Client: The site on this bacterial peptidase M28 domain-containing protein mixes aliphatic and aromatic patches with charged side chains and exposed loop backbone. How can a minibinder cover the greasy parts while accommodating the polar ones?

The target sequence: MQNFSFESALEKKSHQGFNIVARFNPSSETQILIGAHWDTRPYADRDLEKKNFYKPILGANDGASGVAILLELAKLLNKNKPTIGVNLVFFDAEDSGVSEENESYCKGSIFFAKNLPIPNIKEAIILDMVGDKQLSLPIERNSLNFNPTLVRQLWDRAKKLNLKAFKGVVGLAIYDDHVPLFQYANIPSIDIIDFRYPNSFKNYWHTVEDTPKNCSPESLGQVGTLMVDYIFNRKFYFSK

The 74-residue starting binder: MSAEEARKSRESMGKAALILVELRQLNRLSTAAGDPEAAPRLLIDALEARMASDDLSGIDAVMEEILRLRREYQ

Modelled complex:
Amino acid sequence: MQNFSFESALEKKSHQGFNIVARFNPSSETQILIGAHWDTRPYADRDLEKKNFYKPILGANDGASGVAILLELAKLLNKNKPTIGVNLVFFDAEDSGVSEENESYCKGSIFFAKNLPIPNIKEAIILDMVGDKQLSLPIERNSLNFNPTLVRQLWDRAKKLNLKAFKGVVGLAIYDDHVPLFQYANIPSIDIIDFRYPNSFKNYWHTVEDTPKNCSPESLGQVGTLMVDYIFNRKFYFSK
Amino acid sequence: MSAEEARKSRESMGKAALILVELRQLNRLSTAAGDPEAAPRLLIDALEARMASDDLSGIDAVMEEILRLRREYQ
């Protein structure tokens, strides 16, 4: 457990944060990171009903969806030793920021990147908002810039595995935990994120509607399947 | 890894997501009560429980502890 102090821009007060790391095969020359944030947004500040603004958000998609996948990966990694080193990282303080201040977000990954407990991470994958019932995962723009090879490999494998949520088109540039990992630690990082939640006409992101009933285990399963392929079928991925 | 194992994992992930929702609600209470490590410690317990067992009995035990602490800190 890596602890740190941060200021929540949204709540305008200081907090303690905790990043959690689970390491598998740490003696390998090749080390990768698969991360998700485990905090939730403290206010429903995007809710259409203003009476909901200060209500707590459950964060079923925005936080919990990625963490649920990491817990299942930990079970599989404990039972099936990977040939590479796998580092599952649970980042705190991703989602306490304010709009137009990128570094008010991702306080946990900023601290982690500046104080690396694992000095030889070759590349990273961030899982965020991967639970929508109608999951749609275009290529996040920063990810394409940070690690174009891994983006191509993962989306090509997703297509071959018939994981229909993975869309072969480039989408938005989103500031998420992969950005500090690249920016401060020089880790070629990508973000697997569905920012269209649930569709073009509604928004559950940062609202009281971010609940388990609006998520799907089948969506989590698509992303989990690709992560298992990435970890255990290394012949299709980075060979050096 | 078999198709059967993949299907079981998807079902398990749905249950784990519900536990994580409860964990973050506890975190608000325990932090306000001056115990900011309670929730991150329980996340570690959930991680260890998931690794230790083929079924979700260990995860169910962590859920019961989350609910107990919520009552204690309310």

Consultant: It uses two helices. Helix 1 runs from target Glu218 across Ala68 to the loops around Trp38 and Leu58, while helix 2 covers target Phe18, Phe90 and Leu71. All structures and binding effects here are predictions, not experimental findings. Each variant is compared with the reference, the best design so far, and mutations always refer to the binder.

Client: What do Ala39→Thr and Arg50→Lys do in helix 2?

Consultant: The variant ranks far worse. Ala39 grazes target Trp38, while Arg50 lies against target Leu71 and Lys75 and forms a salt bridge with Glu72. Lysine keeps the charge and threonine adds a branch, but the variant has no reliable placement to show which matters.

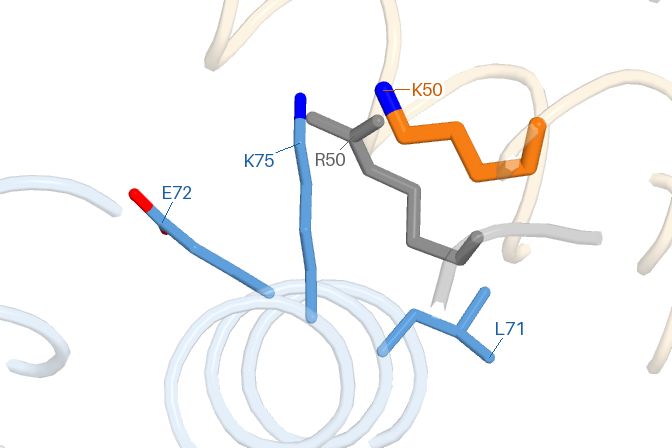
Arg50→Lys, with the old side chain gray, the new one orange, and target Leu71, Glu72 and Lys75 blue. Dashes in these pictures mark polar contacts in a single prediction; a bond that most other predictions lack is treated as absent in the text.

Client: And Leu18→Lys with Met51→Tyr?

Consultant: That scores below the reference. In helix 1, Leu18 meets target Pro212, whereas lysine finds no lasting partner. In helix 2, Tyr51 keeps methionine's contacts with target Phe24 and Asn78 but loses Ala74. Either loss of nonpolar contact could contribute.

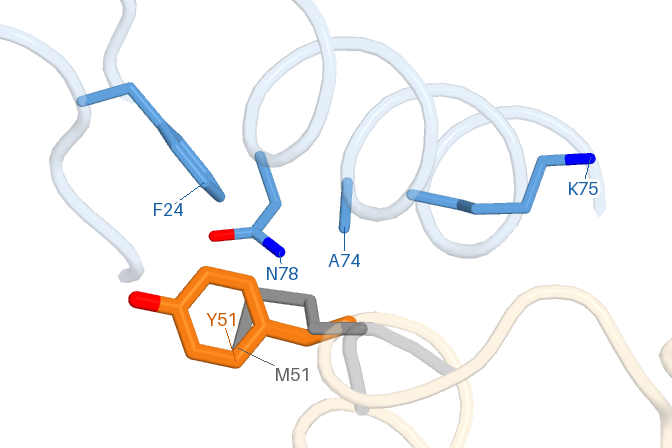
Met51→Tyr beside target Phe24, Ala74, Lys75 and Asn78.

Client: What about Val21→Trp and Pro36→Gln?

Consultant: They rank far worse. Val21 sits against target Leu58 and Ala60, and Pro36, in the binder's loop, against Phe18. The new contacts are uncertain; tryptophan may be too bulky, or losing proline may loosen the loop.

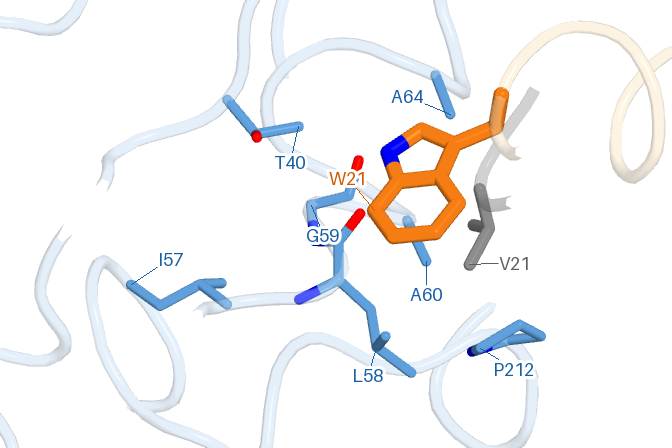
Val21→Trp laid onto the reference pose near target Leu58, Ala60 and Pro212.

Client: Suppose helix 1 takes Ser9→Tyr and Gln25→Tyr?

Consultant: It scores far below the reference. Ser9 only brushes target Glu72, and Gln25 rests on Leu58. Large rings might crowd these spots, though no dependable complex confirms that.

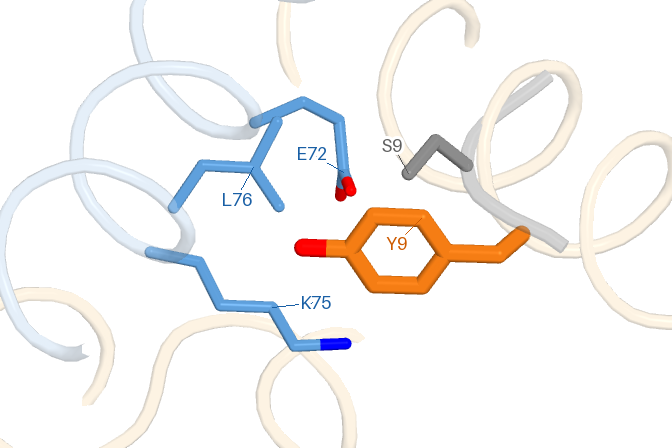
Ser9→Tyr overlaid on the reference pose by target Glu72, Lys75 and Leu76.

Client: How do Arg28→Trp and Pro36→Lys fare?

Consultant: Far worse, with no trustworthy binding arrangement. Arg28 in helix 1 originally touches target Pro42 and Pro56. Pro36 is again replaced beside target Phe18, which casts suspicion on that change without isolating it.

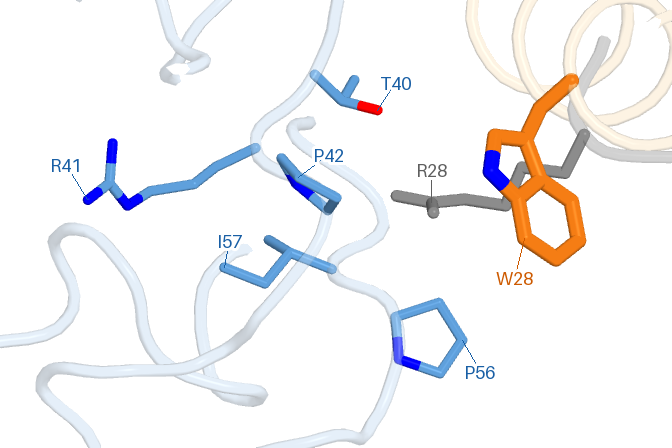
Arg28→Trp laid onto the reference pose near target Thr40, Pro42 and Pro56.

Client: What happens with Ala46→Gln and Arg50→Leu?

Consultant: The pair scores far below the reference. Ala46 in helix 2 scarcely reaches target Leu71, and leucine cannot reproduce Arg50's pairing with Glu72. With the binder's position unresolved, the cause stays open.

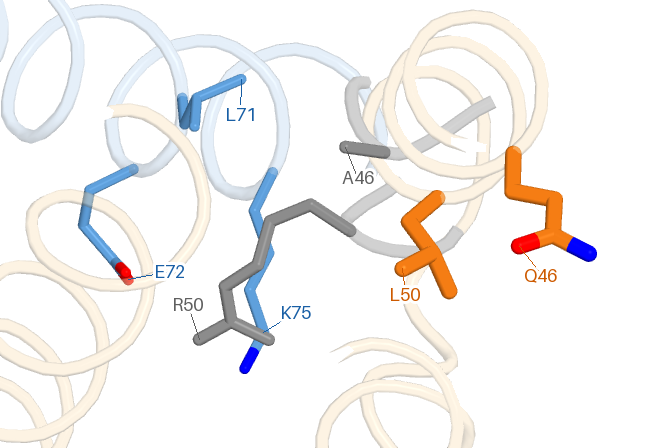
Arg50→Leu and Ala46→Gln with target Leu71, Glu72 and Lys75.

Client: And Arg24→Lys with Ala39→Tyr?

Consultant: This ranks far worse. Arg24 in helix 1 lies along target Trp38, Asp39 and Thr40, and Ala39 borders the same tryptophan. Both mutations could disturb that patch, but the variant cannot be placed reliably.

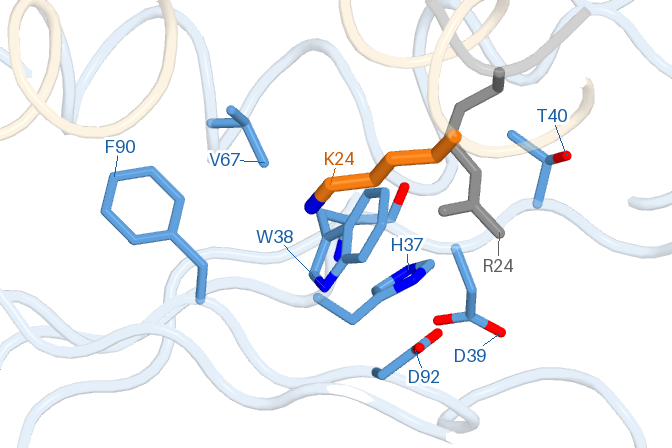
Arg24→Lys overlaid on the reference pose among target Trp38, Asp39, Thr40 and Asp92.

Client: What if Ile44→Leu accompanies Arg50→Leu?

Consultant: The result is far below the reference. Leu44 in helix 2 retains isoleucine's contacts with target Met1 and Ile20. Leu50 keeps target Leu71 but loses Lys75 and the Glu72 salt bridge, while binder Arg28 gains a hydrogen bond to Thr40. The lost charge pair or either leucine's shape could be responsible.

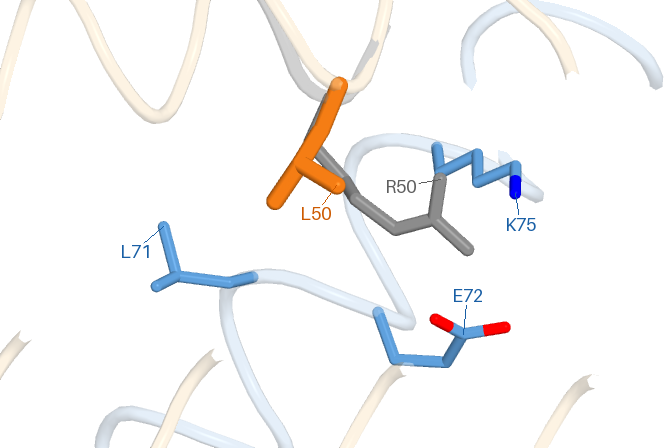
Arg50→Leu beside target Leu71, Glu72 and Lys75.

Client: How about Met1→Ala and Pro40→Met?

Consultant: They rank far worse, leaving no credible pose. The binder's Met1 has no persistent contact, whereas Pro40 in helix 2 nestles among target Met1, Phe18 and Trp38. Proline's compact ring suits aromatic faces, so its loss is the likelier cause.

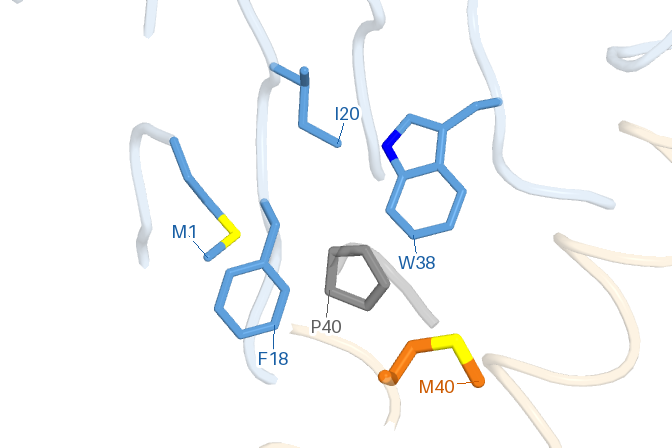
Pro40→Met laid onto the reference pose with target Met1, Phe18, Ile20 and Trp38.

Client: And Gly14→Ala with Glu37→Lys?

Consultant: That scores far below the reference. Gly14 in helix 1 skims target Pro217, and Glu37 in helix 2 leans on Phe18. An added methyl or a reversed charge might interfere, but the new geometry is too uncertain to say.

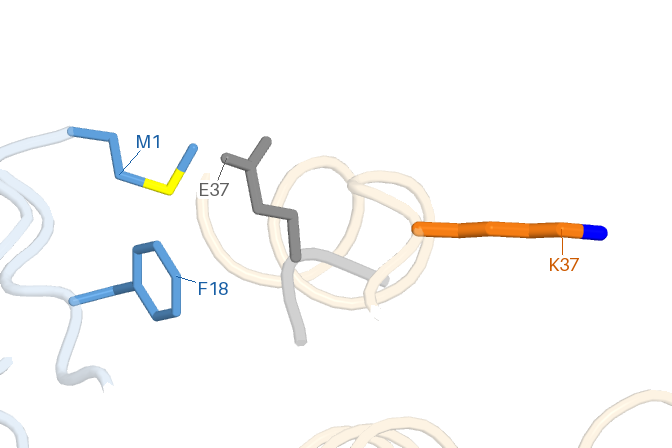
Glu37→Lys overlaid on the reference pose near target Met1 and Phe18.

Client: What do Val21→Ile and Arg50→Gly give?

Consultant: A variant that ranks better and becomes the reference. Ile21, one carbon larger, keeps target Leu58 and Ala60 and also reaches Pro212. Gly50 gives up the Glu72 salt bridge, so that pairing is dispensable here, and removes a positive charge near target Lys75. Binder Ser12 and Arg28 gain hydrogen bonds to target Lys75 and Thr40, respectively. Fuller packing and reduced repulsion are both plausible contributors.

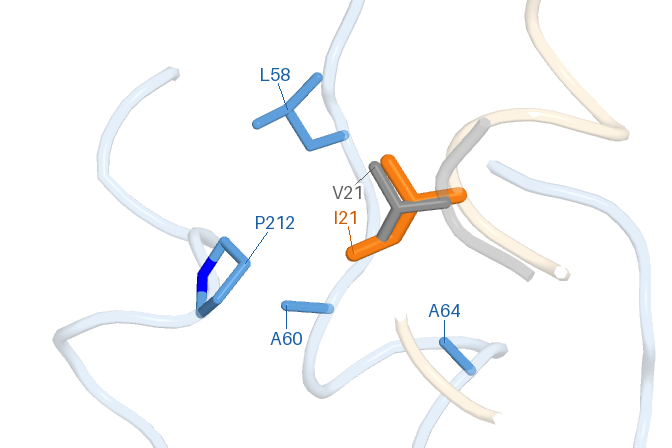
Val21→Ile among target Leu58, Ala60, Ala64 and Pro212.

Client: From there, what about Ile21→Met and Leu47→Phe?

Consultant: They score far below the new reference. Met21 touches the same residues as isoleucine. Phe47 in helix 2 keeps target Leu71 and Phe90 and adds Ala22, Ala74 and Leu88, while binder Arg28 loses its bond to Thr40. Touching more need not mean fitting better: the ring may crowd the site, or flexible methionine may cost more to immobilize.

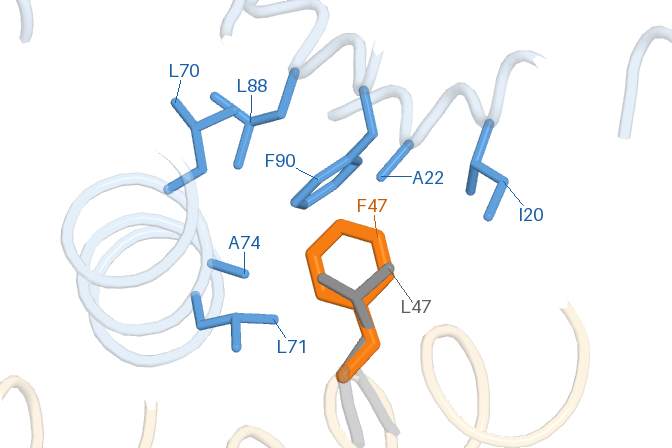
Leu47→Phe with target Ala22, Leu71, Ala74, Leu88 and Phe90.

Client: And Arg24→Gln with Leu47→Ile?

Consultant: This ranks better, and both mutations carry forward. Gln24 stays against target Trp38, Asp39 and Thr40, trading the salt bridge that Arg24 now makes with Asp92 for a hydrogen bond to Trp38's backbone. Ile47 retains target Leu71 and Phe90. Target Lys75 loses its bond to binder Ser12 but gains a backbone hydrogen bond with binder Asp54. A neutral amide may be easier to bury, though isoleucine's shape could also help.

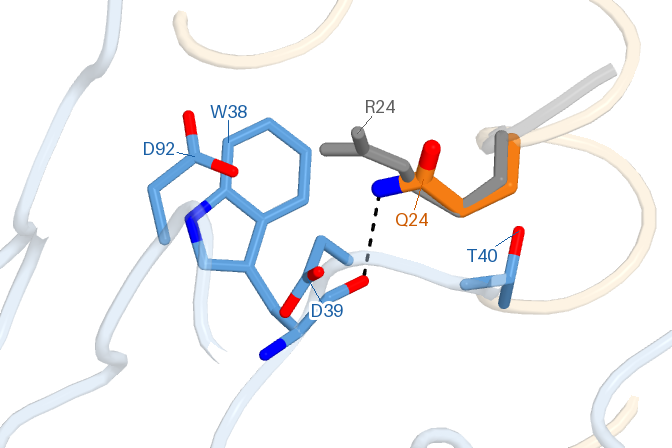
Arg24→Gln beside target Trp38, Asp39, Thr40 and Asp92.

Client: What follows from the reversions Ile21→Val and Gln24→Arg?

Consultant: A far worse ranking. Val21 loses target Pro212. Arg24 hydrogen-bonds to the target backbone at Gly59, Asp62 and Gly63 as well as Trp38. Binder Gln25 gains target Leu58, but Leu20 loses Trp38. Arginine's extra bonds perhaps fail to repay burying its charge and disturbing nearby packing.

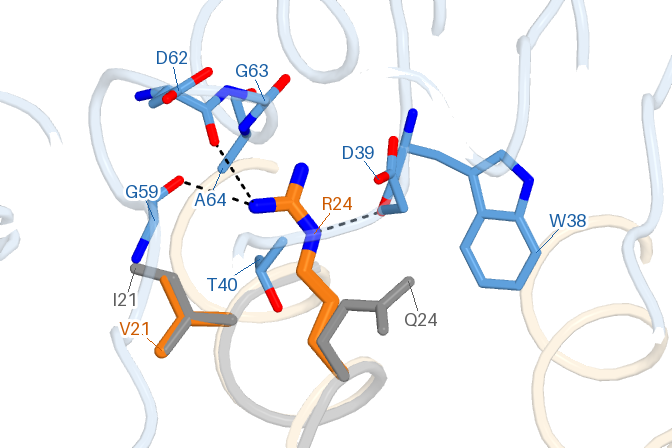
Gln24→Arg and Ile21→Val near target Trp38, Gly59, Asp62 and Gly63.

Client: And Leu20→Ile with Ile21→Val?

Consultant: That scores about level with the reference, which stays. Binder Ile20 keeps target Ala64 and Val67 and exchanges Trp38 for Leu71, while Val21 again loses Pro212. Along helix 1, Met13 loses target Ala68, Arg10 gains Gly221, and Gln25 gains Leu58 and a hydrogen bond to Ile57's backbone. Valine is tolerated here, which points toward arginine in the previous variant, although these shifts may be compensating.

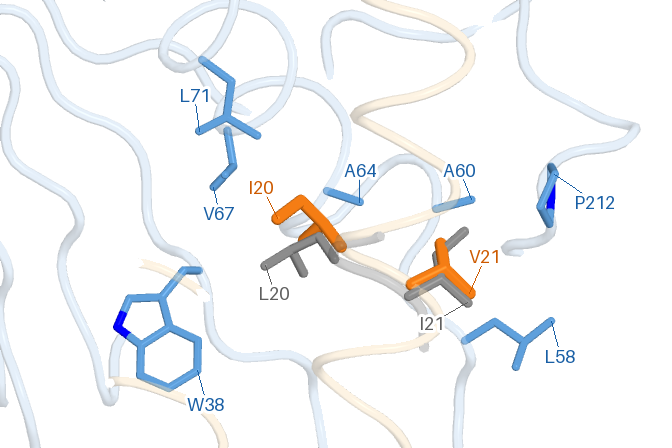
Leu20→Ile and Ile21→Val with target Trp38, Leu58, Val67, Leu71 and Pro212.

Client: Which design comes out best overall?

Consultant: The one carrying Val21→Ile, Arg24→Gln, Leu47→Ile and Arg50→Gly. It ranks far better than the start and has a confidently predicted interface.

Its sequence: MSAEEARKSRESMGKAALILIELQQLNRLSTAAGDPEAAPRLLIDAIEAGMASDDLSGIDAVMEEILRLRREYQ

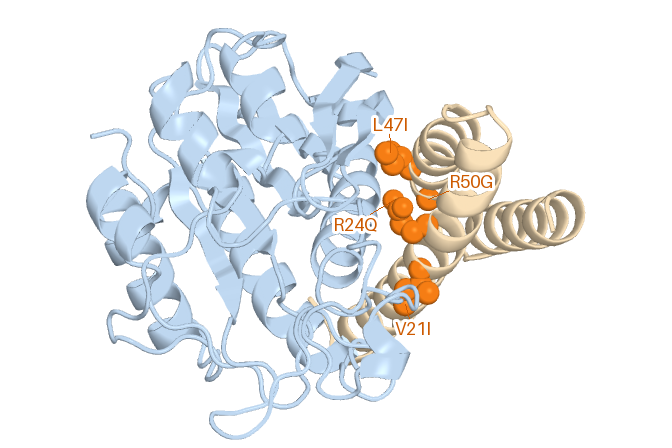
The final complex, with the target pale blue, the binder pale orange, and side chains that differ from the start as orange spheres.

Client: So what does this target want from a binder?

Consultant: The predictions favor moderately sized nonpolar side chains through the center. On binder helix 1, that means Met13 against target Ala68 and Ile69, Leu18 against Pro212, Leu20 against Ala64 and Val67, and Ile21 against Leu58, Ala60 and Pro212. Binder Pro36 and Pro40 cover target Phe18, while Leu43, Ile44, Ile47 and Met51 spread over target Ile20, Phe90, Leu71 and Phe24.

For the polar parts, they favor a neutral amide at binder position 24 facing Trp38's backbone, glycine at 50 near Lys75, and outlying salt bridges from binder Arg10 and Asp54 to target Glu218 and Lys79. They disfavor variants that introduce large aromatics, replace the interface prolines, or put lysine or leucine at 50. Because the mutations come in pairs, each single-position preference remains an inference.